# A nanobody against an Enterobacteriaceae prophage protein

## The starting design and how it sits

The starting design is a 118-residue nanobody (VHH) directed at a prophage protein from Enterobacteriaceae. All complexes here are modeled, and every binding outcome is a prediction drawn from them, not a measurement.

Target sequence: MIKTYDVHMDPLERTSQIITLTEVINDILVSNSPSRDEKLKALLAILDLAVRDVHFLLEGGEMSGKRGATNE

Starting nanobody: QVQLQESGGGLVQAGGSLRLSCAGSGRSLSTYALAWFRQAPGKEREFVSSINSSGTATVYRDSVKGRFTIARDNAANAVYLQMNSLKPEDTAVYYCAAFDFGNVQFYWGQGTQVTVSS

Predicted complex (target, then binder):
Amino acid sequence: MIKTYDVHMDPLERTSQIITLTEVINDILVSNSPSRDEKLKALLAILDLAVRDVHFLLEGGEMSGKRGATNE
Amino acid sequence: QVQLQESGGGLVQAGGSLRLSCAGSGRSLSTYALAWFRQAPGKEREFVSSINSSGTATVYRDSVKGRFTIARDNAANAVYLQMNSLKPEDTAVYYCAAFDFGNVQFYWGQGTQVTVSS
């Protein structure tokens, strides 16, 4: 089983960081950097994860393999 | 500042497996998104895999999906990359990275060499 951990972050702060991240991604997209594609892949992967962190918090999610397999 | 040190690289035959480890020091890794990158000679460093701080979500480069597994152990202050079904094209220096959302940048380890012989 994959280990999971509680998220200790302010959702407002993380969403502000996500806004900044999308701006950086857009700047790279319009650039002529030779490593543009790999930078975009990396930052889009980070964006995906950051959004999932906020989504999980908003669900009020319980995290950790300490919980059983039951739905309760 | 967080410092990262990779280990577990080596020489392996195609079809084999390796497990890379990355130890964090100076700061806890628990608040970072963590990632693995790799760089083959004459090529740009490329994204391989990443995992969020809670360990609930992962992203993989298409060419490694189903073969590589990223995992984190916050108690050990570490991140791992299990590499199965290795191919010669996986030969590269593998870098551990921690993403700082405040600075919008990665902090890098020094790398560990993985060589897959045919």

Numbering runs sequentially along each chain and follows no antibody scheme.

The nanobody lies across a largely helical face. Its CDR3 residues F99, F101, V104 and F106 cover a mostly nonpolar target patch that includes L21, V24, A42, L43, I46 and A50. In CDR2, N52 and V59 rest on target L49, and N52 hydrogen-bonds to target D53. Framework residues meet target A42 and A45, form salt bridges with target E38 and K3, and help hold the loop at target Y5.

Each variant is built on the current lead, the best design up to that point, and compared with it.

## CDR3 and the nonpolar patch

The first variant, F99→R, replaces a CDR3 ring that lies against target L43 and I46. The model finds it far less likely to bind and gives it no reliable pose. Burying a charge among these aliphatic side chains is probably too costly.

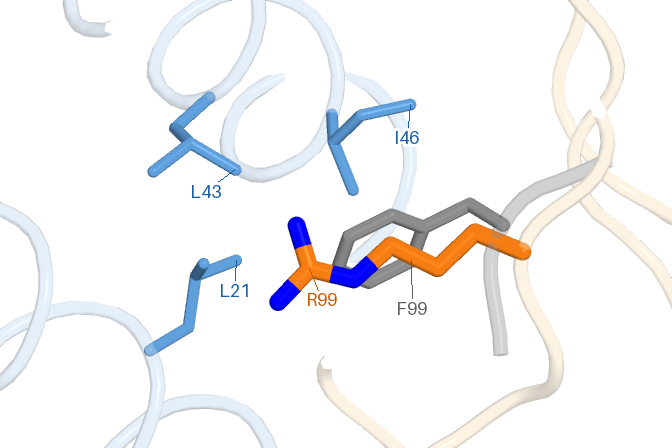
F99→R, laid onto the earlier design's pose near target L21, L43 and I46, with the old side chain gray, the new one orange and target residues blue. Throughout, dashed lines are the polar contacts of just the one model drawn; a bond that most other predictions lack is treated as absent in the text.

## CDR2 and the surface around target L49

A57→I enlarges a residue that only grazes target L49 and R52. Predicted binding is improved, and this becomes the current lead. Isoleucine reaches target L49, R52 and F56, plausibly filling space that alanine leaves open. The pose also shifts: binder R45 gains a salt bridge to target E38, while binder E46 moves away from that like charge.

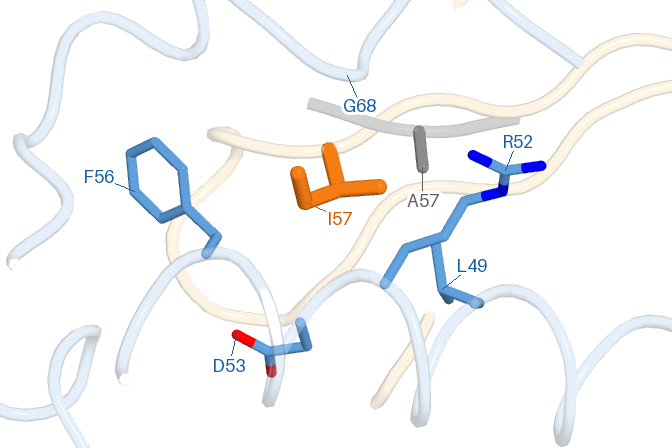
A57→I beside target L49, R52, D53 and F56.

N52→G/T58→I changes both the asparagine that touches target L49 and hydrogen-bonds to D53, and a threonine that brushes target A69. Predicted binding is essentially unchanged, so the lead stays. Glycine gives up the hydrogen bond, but I58 meets target I2, and the shifted pose lets binder S54 and R72 bond to target Y5. Gains and losses may cancel.

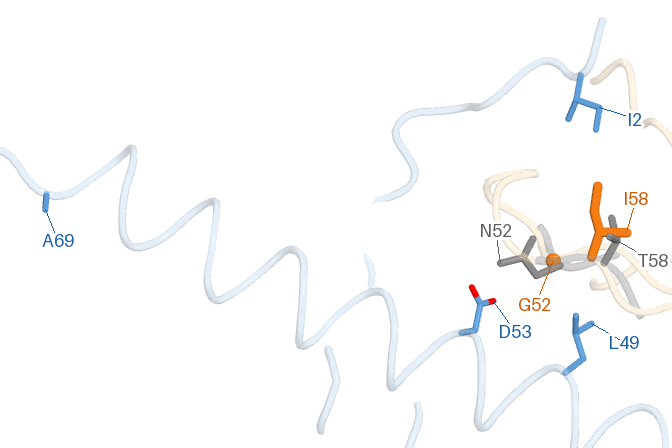
N52→G/T58→I with target I2, L49, D53 and A69.

In V59→K, a valine resting on target L49 becomes lysine. This is computed to be strongly unfavorable. The pose moves, and lysine forms a salt bridge with target D48 but sits near the positive R52. The ion pair apparently cannot make up for that repulsion and the lost nonpolar contact.

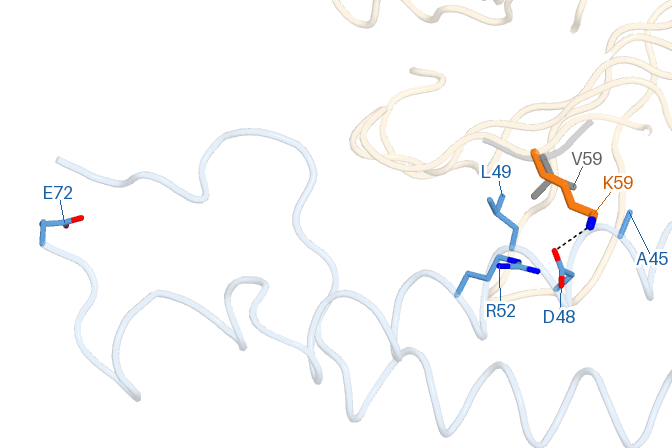
V59→K among target A45, D48, L49 and R52.

S50→K/F101→N alters a serine against target L49 and a CDR3 ring against target Q17, I46 and A50. The pair is predicted to be severely damaging, and no dependable pose emerges. Both mutations put polar groups on nonpolar surface, so either could be responsible.

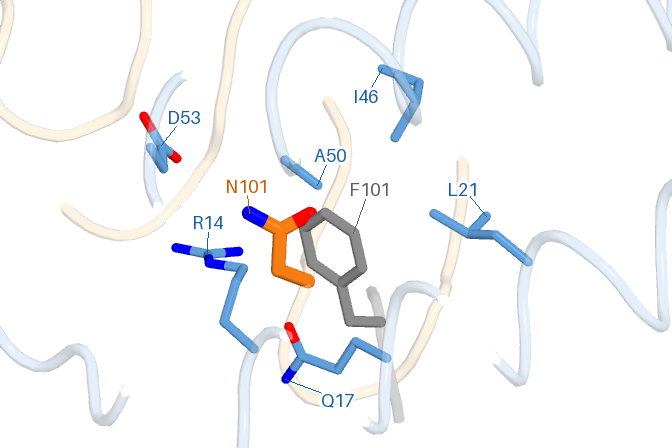
F101→N, one of the two mutations, near target Q17, I46 and A50.

S53→I replaces a serine in marginal contact with target R14. By the model, this variant is more likely to bind, and it takes over as the current lead, carrying I57 and I53. The isoleucine has no consistent target partner, so contacts do not explain the gain. An effect on the shape of CDR2 is possible.

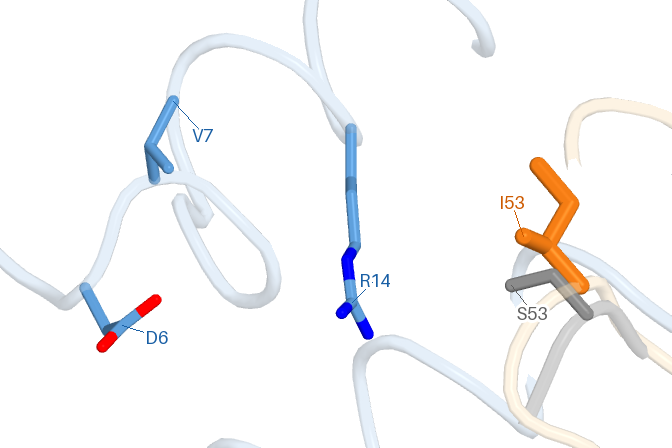
S53→I near target D6, V7 and R14.

S50→E/F101→Y returns to the serine on target L49 and the ring on target Q17, I46 and A50. Predicted binding is sharply reduced. Tyrosine keeps the ring's partners, while glutamate touches target A45 and L49 and lies near the like-charged D48. Binder V59 loses target L49. Charge repulsion is a plausible cause, though the added hydroxyl may also contribute.

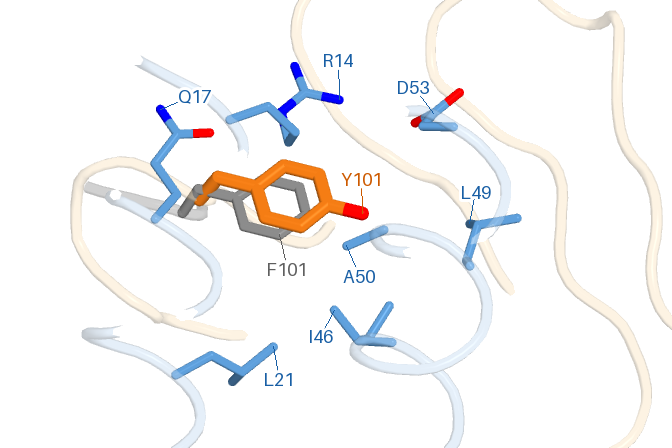
F101→Y, one of the two mutations, with target Q17, I46 and A50.

## The CDR2 edge at target F56

T56→H changes a binder threonine that leans on the ring of target F56. The mutation is predicted to be tolerated, with no clear gain. Histidine only skims that ring. Elsewhere, binder F99 picks up target L21 and binder N52 sits less closely against target D53, small changes that may offset each other.

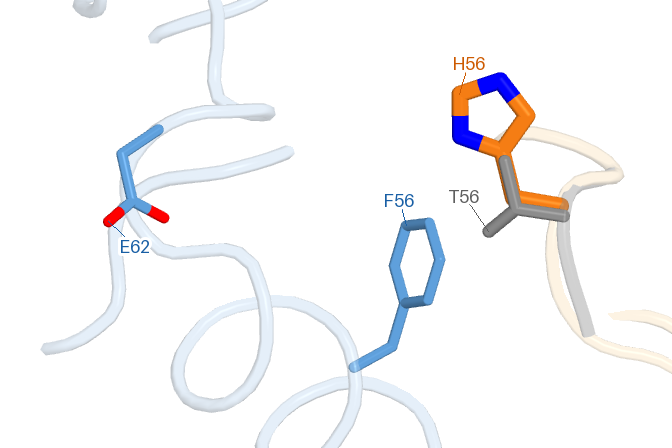
T56→H beside target F56 and E62.

T56→V swaps the hydroxyl of the same threonine for a methyl group. The model rates it about as likely to bind as the lead. Valine keeps the contact with target F56, and binder N52 again eases off target D53. The hydroxyl seems dispensable.

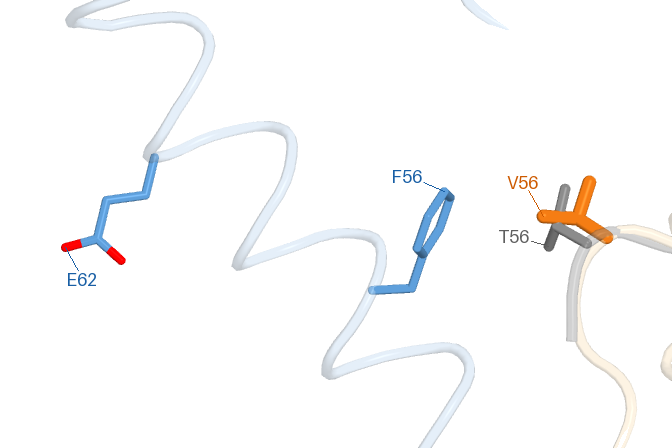
T56→V with target F56 and E62.

T56→L offers target F56 a longer aliphatic neighbor. Predicted binding is about the same, and the lead keeps its threonine. Leucine touches the ring, with the same loosening at binder N52. This position appears fairly indifferent to side-chain size and polarity.

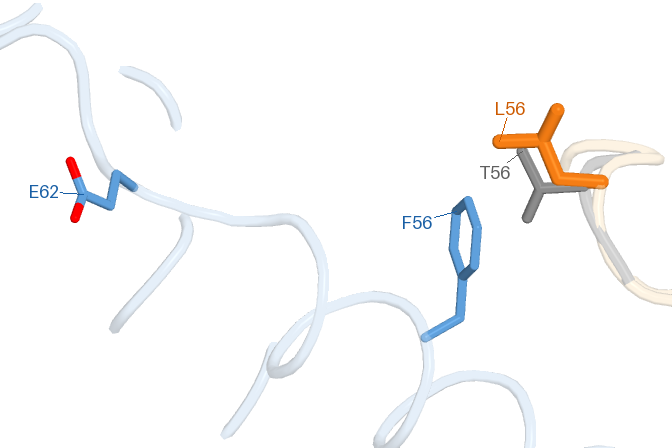
T56→L next to target F56 and E62.

## CDR2 and CDR3 along the central helix

V59→W puts a large aromatic in place of the valine on target L49. The result is computed to be unfavorable. Tryptophan lands on target A45 instead, and in the shifted pose binder S50 leaves target L49, binder T56 leaves target F56, and binder E46 approaches the like-charged target E38. As with lysine, a larger side chain seems to fit poorly here.

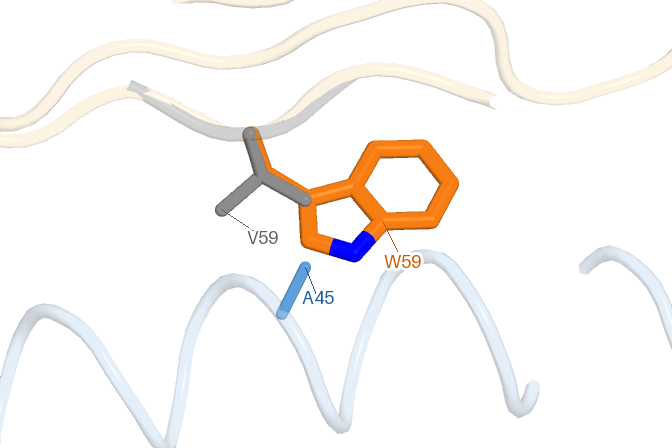
V59→W near target A45, with the old binder laid onto the new pose.

N52→L/T56→I replaces the asparagine that contacts target L49 and hydrogen-bonds to D53, along with the threonine on target F56. The model makes this variant much less likely to bind and cannot place it with confidence. Since binder position 56 accepts similar residues, suspicion falls on L52, although it is not tested alone. The glycine variant also lacks the hydrogen bond, so nonpolar bulk beside target D53 is the likelier problem.

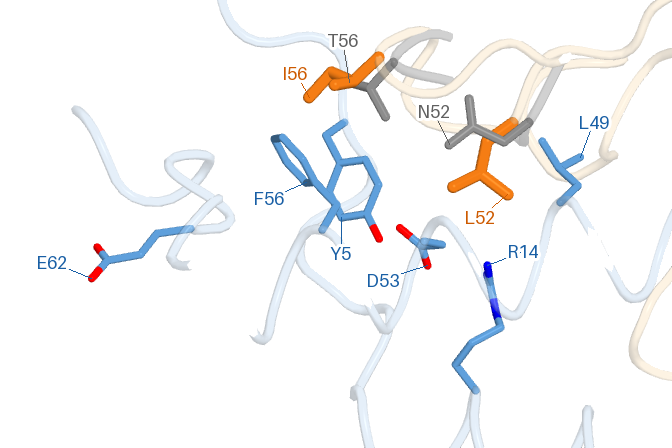
N52→L/T56→I with target L49, D53 and F56.

F99→Y adds a hydroxyl to the ring on target L43 and I46. Predicted binding is reduced. Tyrosine retains both partners, but binder V59 loses target L49. Taken with the arginine result, this suggests that the patch disfavors polar groups at position 99.

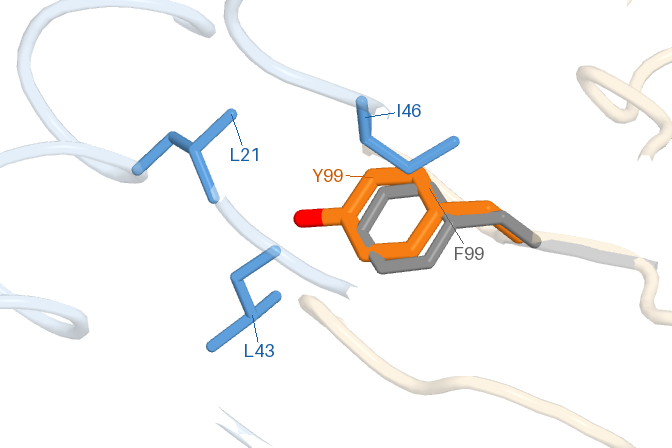
F99→Y against target L21, L43 and I46.

I57→Y replaces an isoleucine that, in the current lead, spans target L49, R52, D53 and F56. It is predicted to be highly damaging. Tyrosine keeps only L49 and R52, and the pose shifts, breaking the salt bridge from binder E44 to target K41 and pulling binder S50 and T56 off their partners. The ring is probably too large for the site.

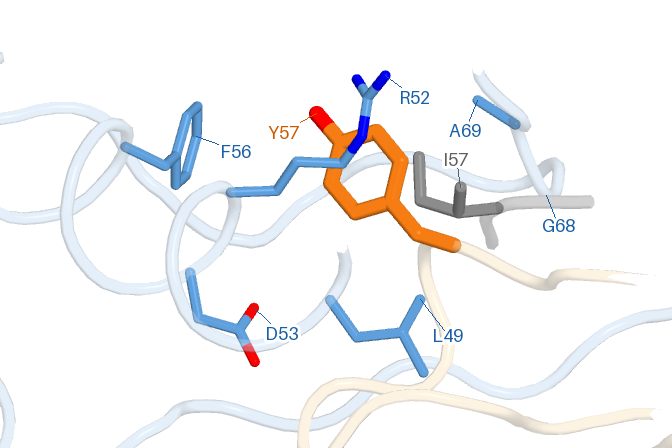
I57→Y among target L49, R52, D53 and F56.

I57→V trims one carbon from that same broadly engaged isoleucine. Predicted binding falls steeply. Valine holds target R52 and F56 but lets go of L49 and D53. Shorter reach may matter, but it does not explain the size of the drop, since the still smaller alanine trailed isoleucine less markedly.

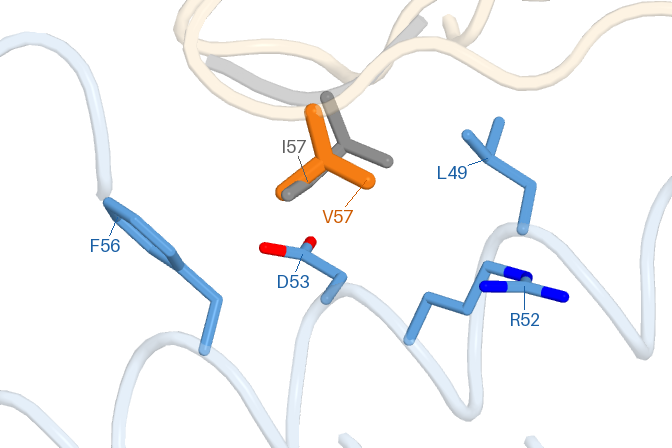
I57→V with target L49, R52, D53 and F56.

## CDR1 and its neighboring loops

A33→V/I57→A enlarges a CDR1 alanine that just reaches target L49 and removes the isoleucine lying across target L49, R52, D53 and F56. The combination is predicted to be advantageous and becomes the current lead, with I53 retained. V33 contacts target I46 and L49, while A57 keeps only R52. The pose shifts, restoring the starting contacts of binder E44 and E46 with target S35 and E38. Valine may take over the job of covering L49, but neither mutation is tested alone on this background.

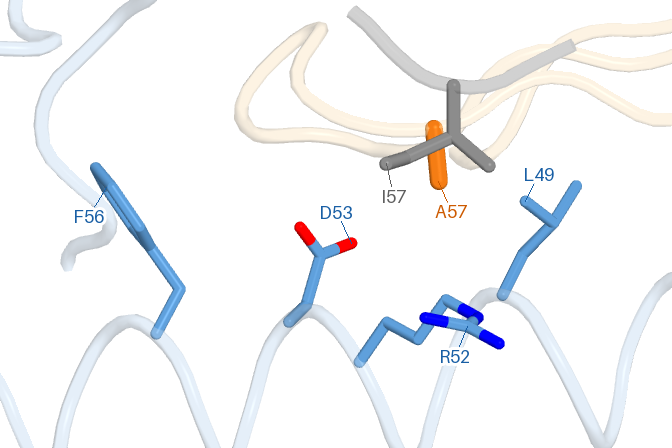
I57→A, one of the two mutations, beside target L49, R52, D53 and F56.

S50→R changes a serine that now lightly touches target I46 and L49. It is computed to be very unfavorable, with no trustworthy pose. The lysine and glutamate variants carried second mutations, but this one isolates position 50, which probably has no room for a long, charged side chain.

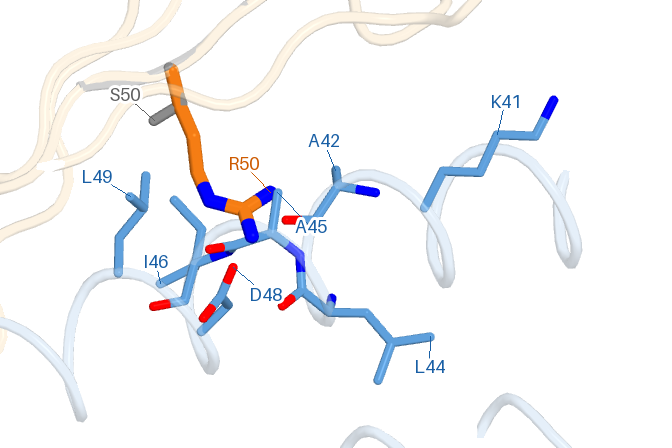
S50→R, laid onto the earlier design's pose near target A45, I46, D48 and L49.

I51→Y replaces a residue that scarcely meets target L49. The variant is far less likely to bind, by the model. Tyrosine makes no closer contact, while binder S54 and R72 lose their hydrogen bonds to target Y5 and binder T56 loses target T4. The isoleucine probably supports CDR2 from within the nanobody.

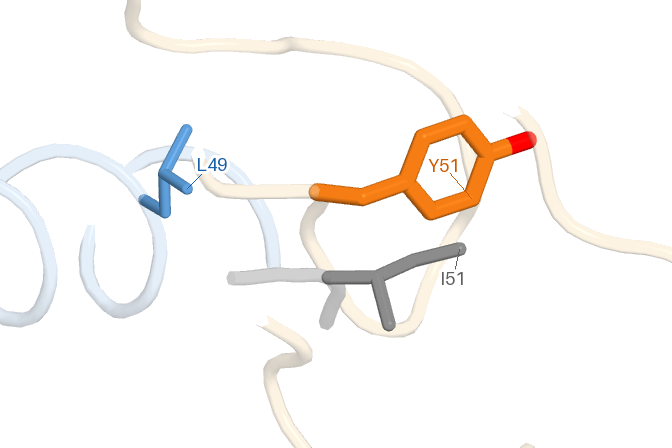
I51→Y with target L49.

F101→V shrinks the CDR3 ring that covers target R14, Q17, I46 and A50. Predicted binding is greatly reduced. Valine reaches only A50, and binder V33, F47 and F106 also lose contacts. Nonpolar character alone seems insufficient without the ring's breadth.

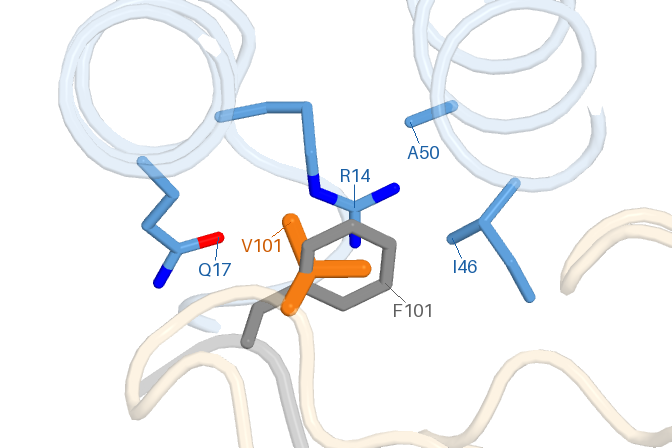
F101→V near target R14, Q17, I46 and A50.

## The complex as a whole

The best design overall is the lead produced by A33→V/I57→A. With position 57 back at alanine, it differs from the start only by A33→V/S53→I. Its interface is modeled with confidence, and it is predicted to be much more likely to bind than the starting nanobody.

Final nanobody: QVQLQESGGGLVQAGGSLRLSCAGSGRSLSTYVLAWFRQAPGKEREFVSSINISGTATVYRDSVKGRFTIARDNAANAVYLQMNSLKPEDTAVYYCAAFDFGNVQFYWGQGTQVTVSS

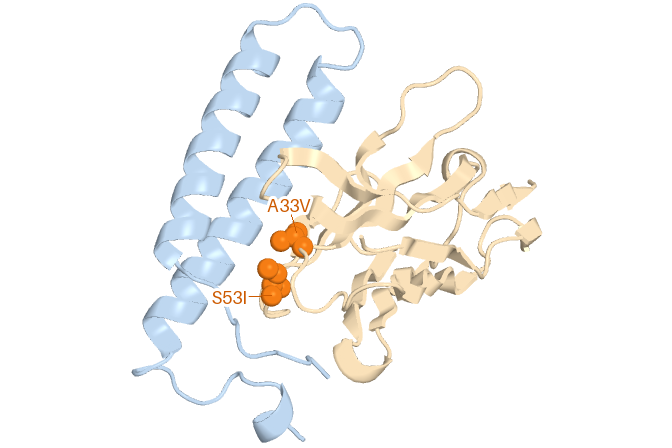
The final complex, with the target pale blue, the binder pale orange and the side chains that differ from the start as orange spheres.

## What the target wants from a binder

The predictions favor nonpolar cover over target L43, I46, L49 and A50. Phenylalanine is preferred at binder positions 99 and 101, flanked by the untested V104 and F106. Target L49 suits compact aliphatic partners: V59, together with either I57 or the V33/A57 pairing. Isoleucine is favored at binder position 53, where the final model shows a backbone hydrogen bond to target D53 but no clear side-chain role.

Around this core, the models favor a small residue at binder position 50 and isoleucine at 51, with CDR2 and the framework bonded to target Y5. Binder N52 is a reasonable partner for target D53, though its hydrogen bond may be replaceable, and binder position 56 is permissive.

The predictions disfavor charges at binder positions 50, 59 and 99, even where a salt bridge forms. They also disfavor large aromatics at 51, 57 and 59, valine at 57 or 101, and an added hydroxyl on F99.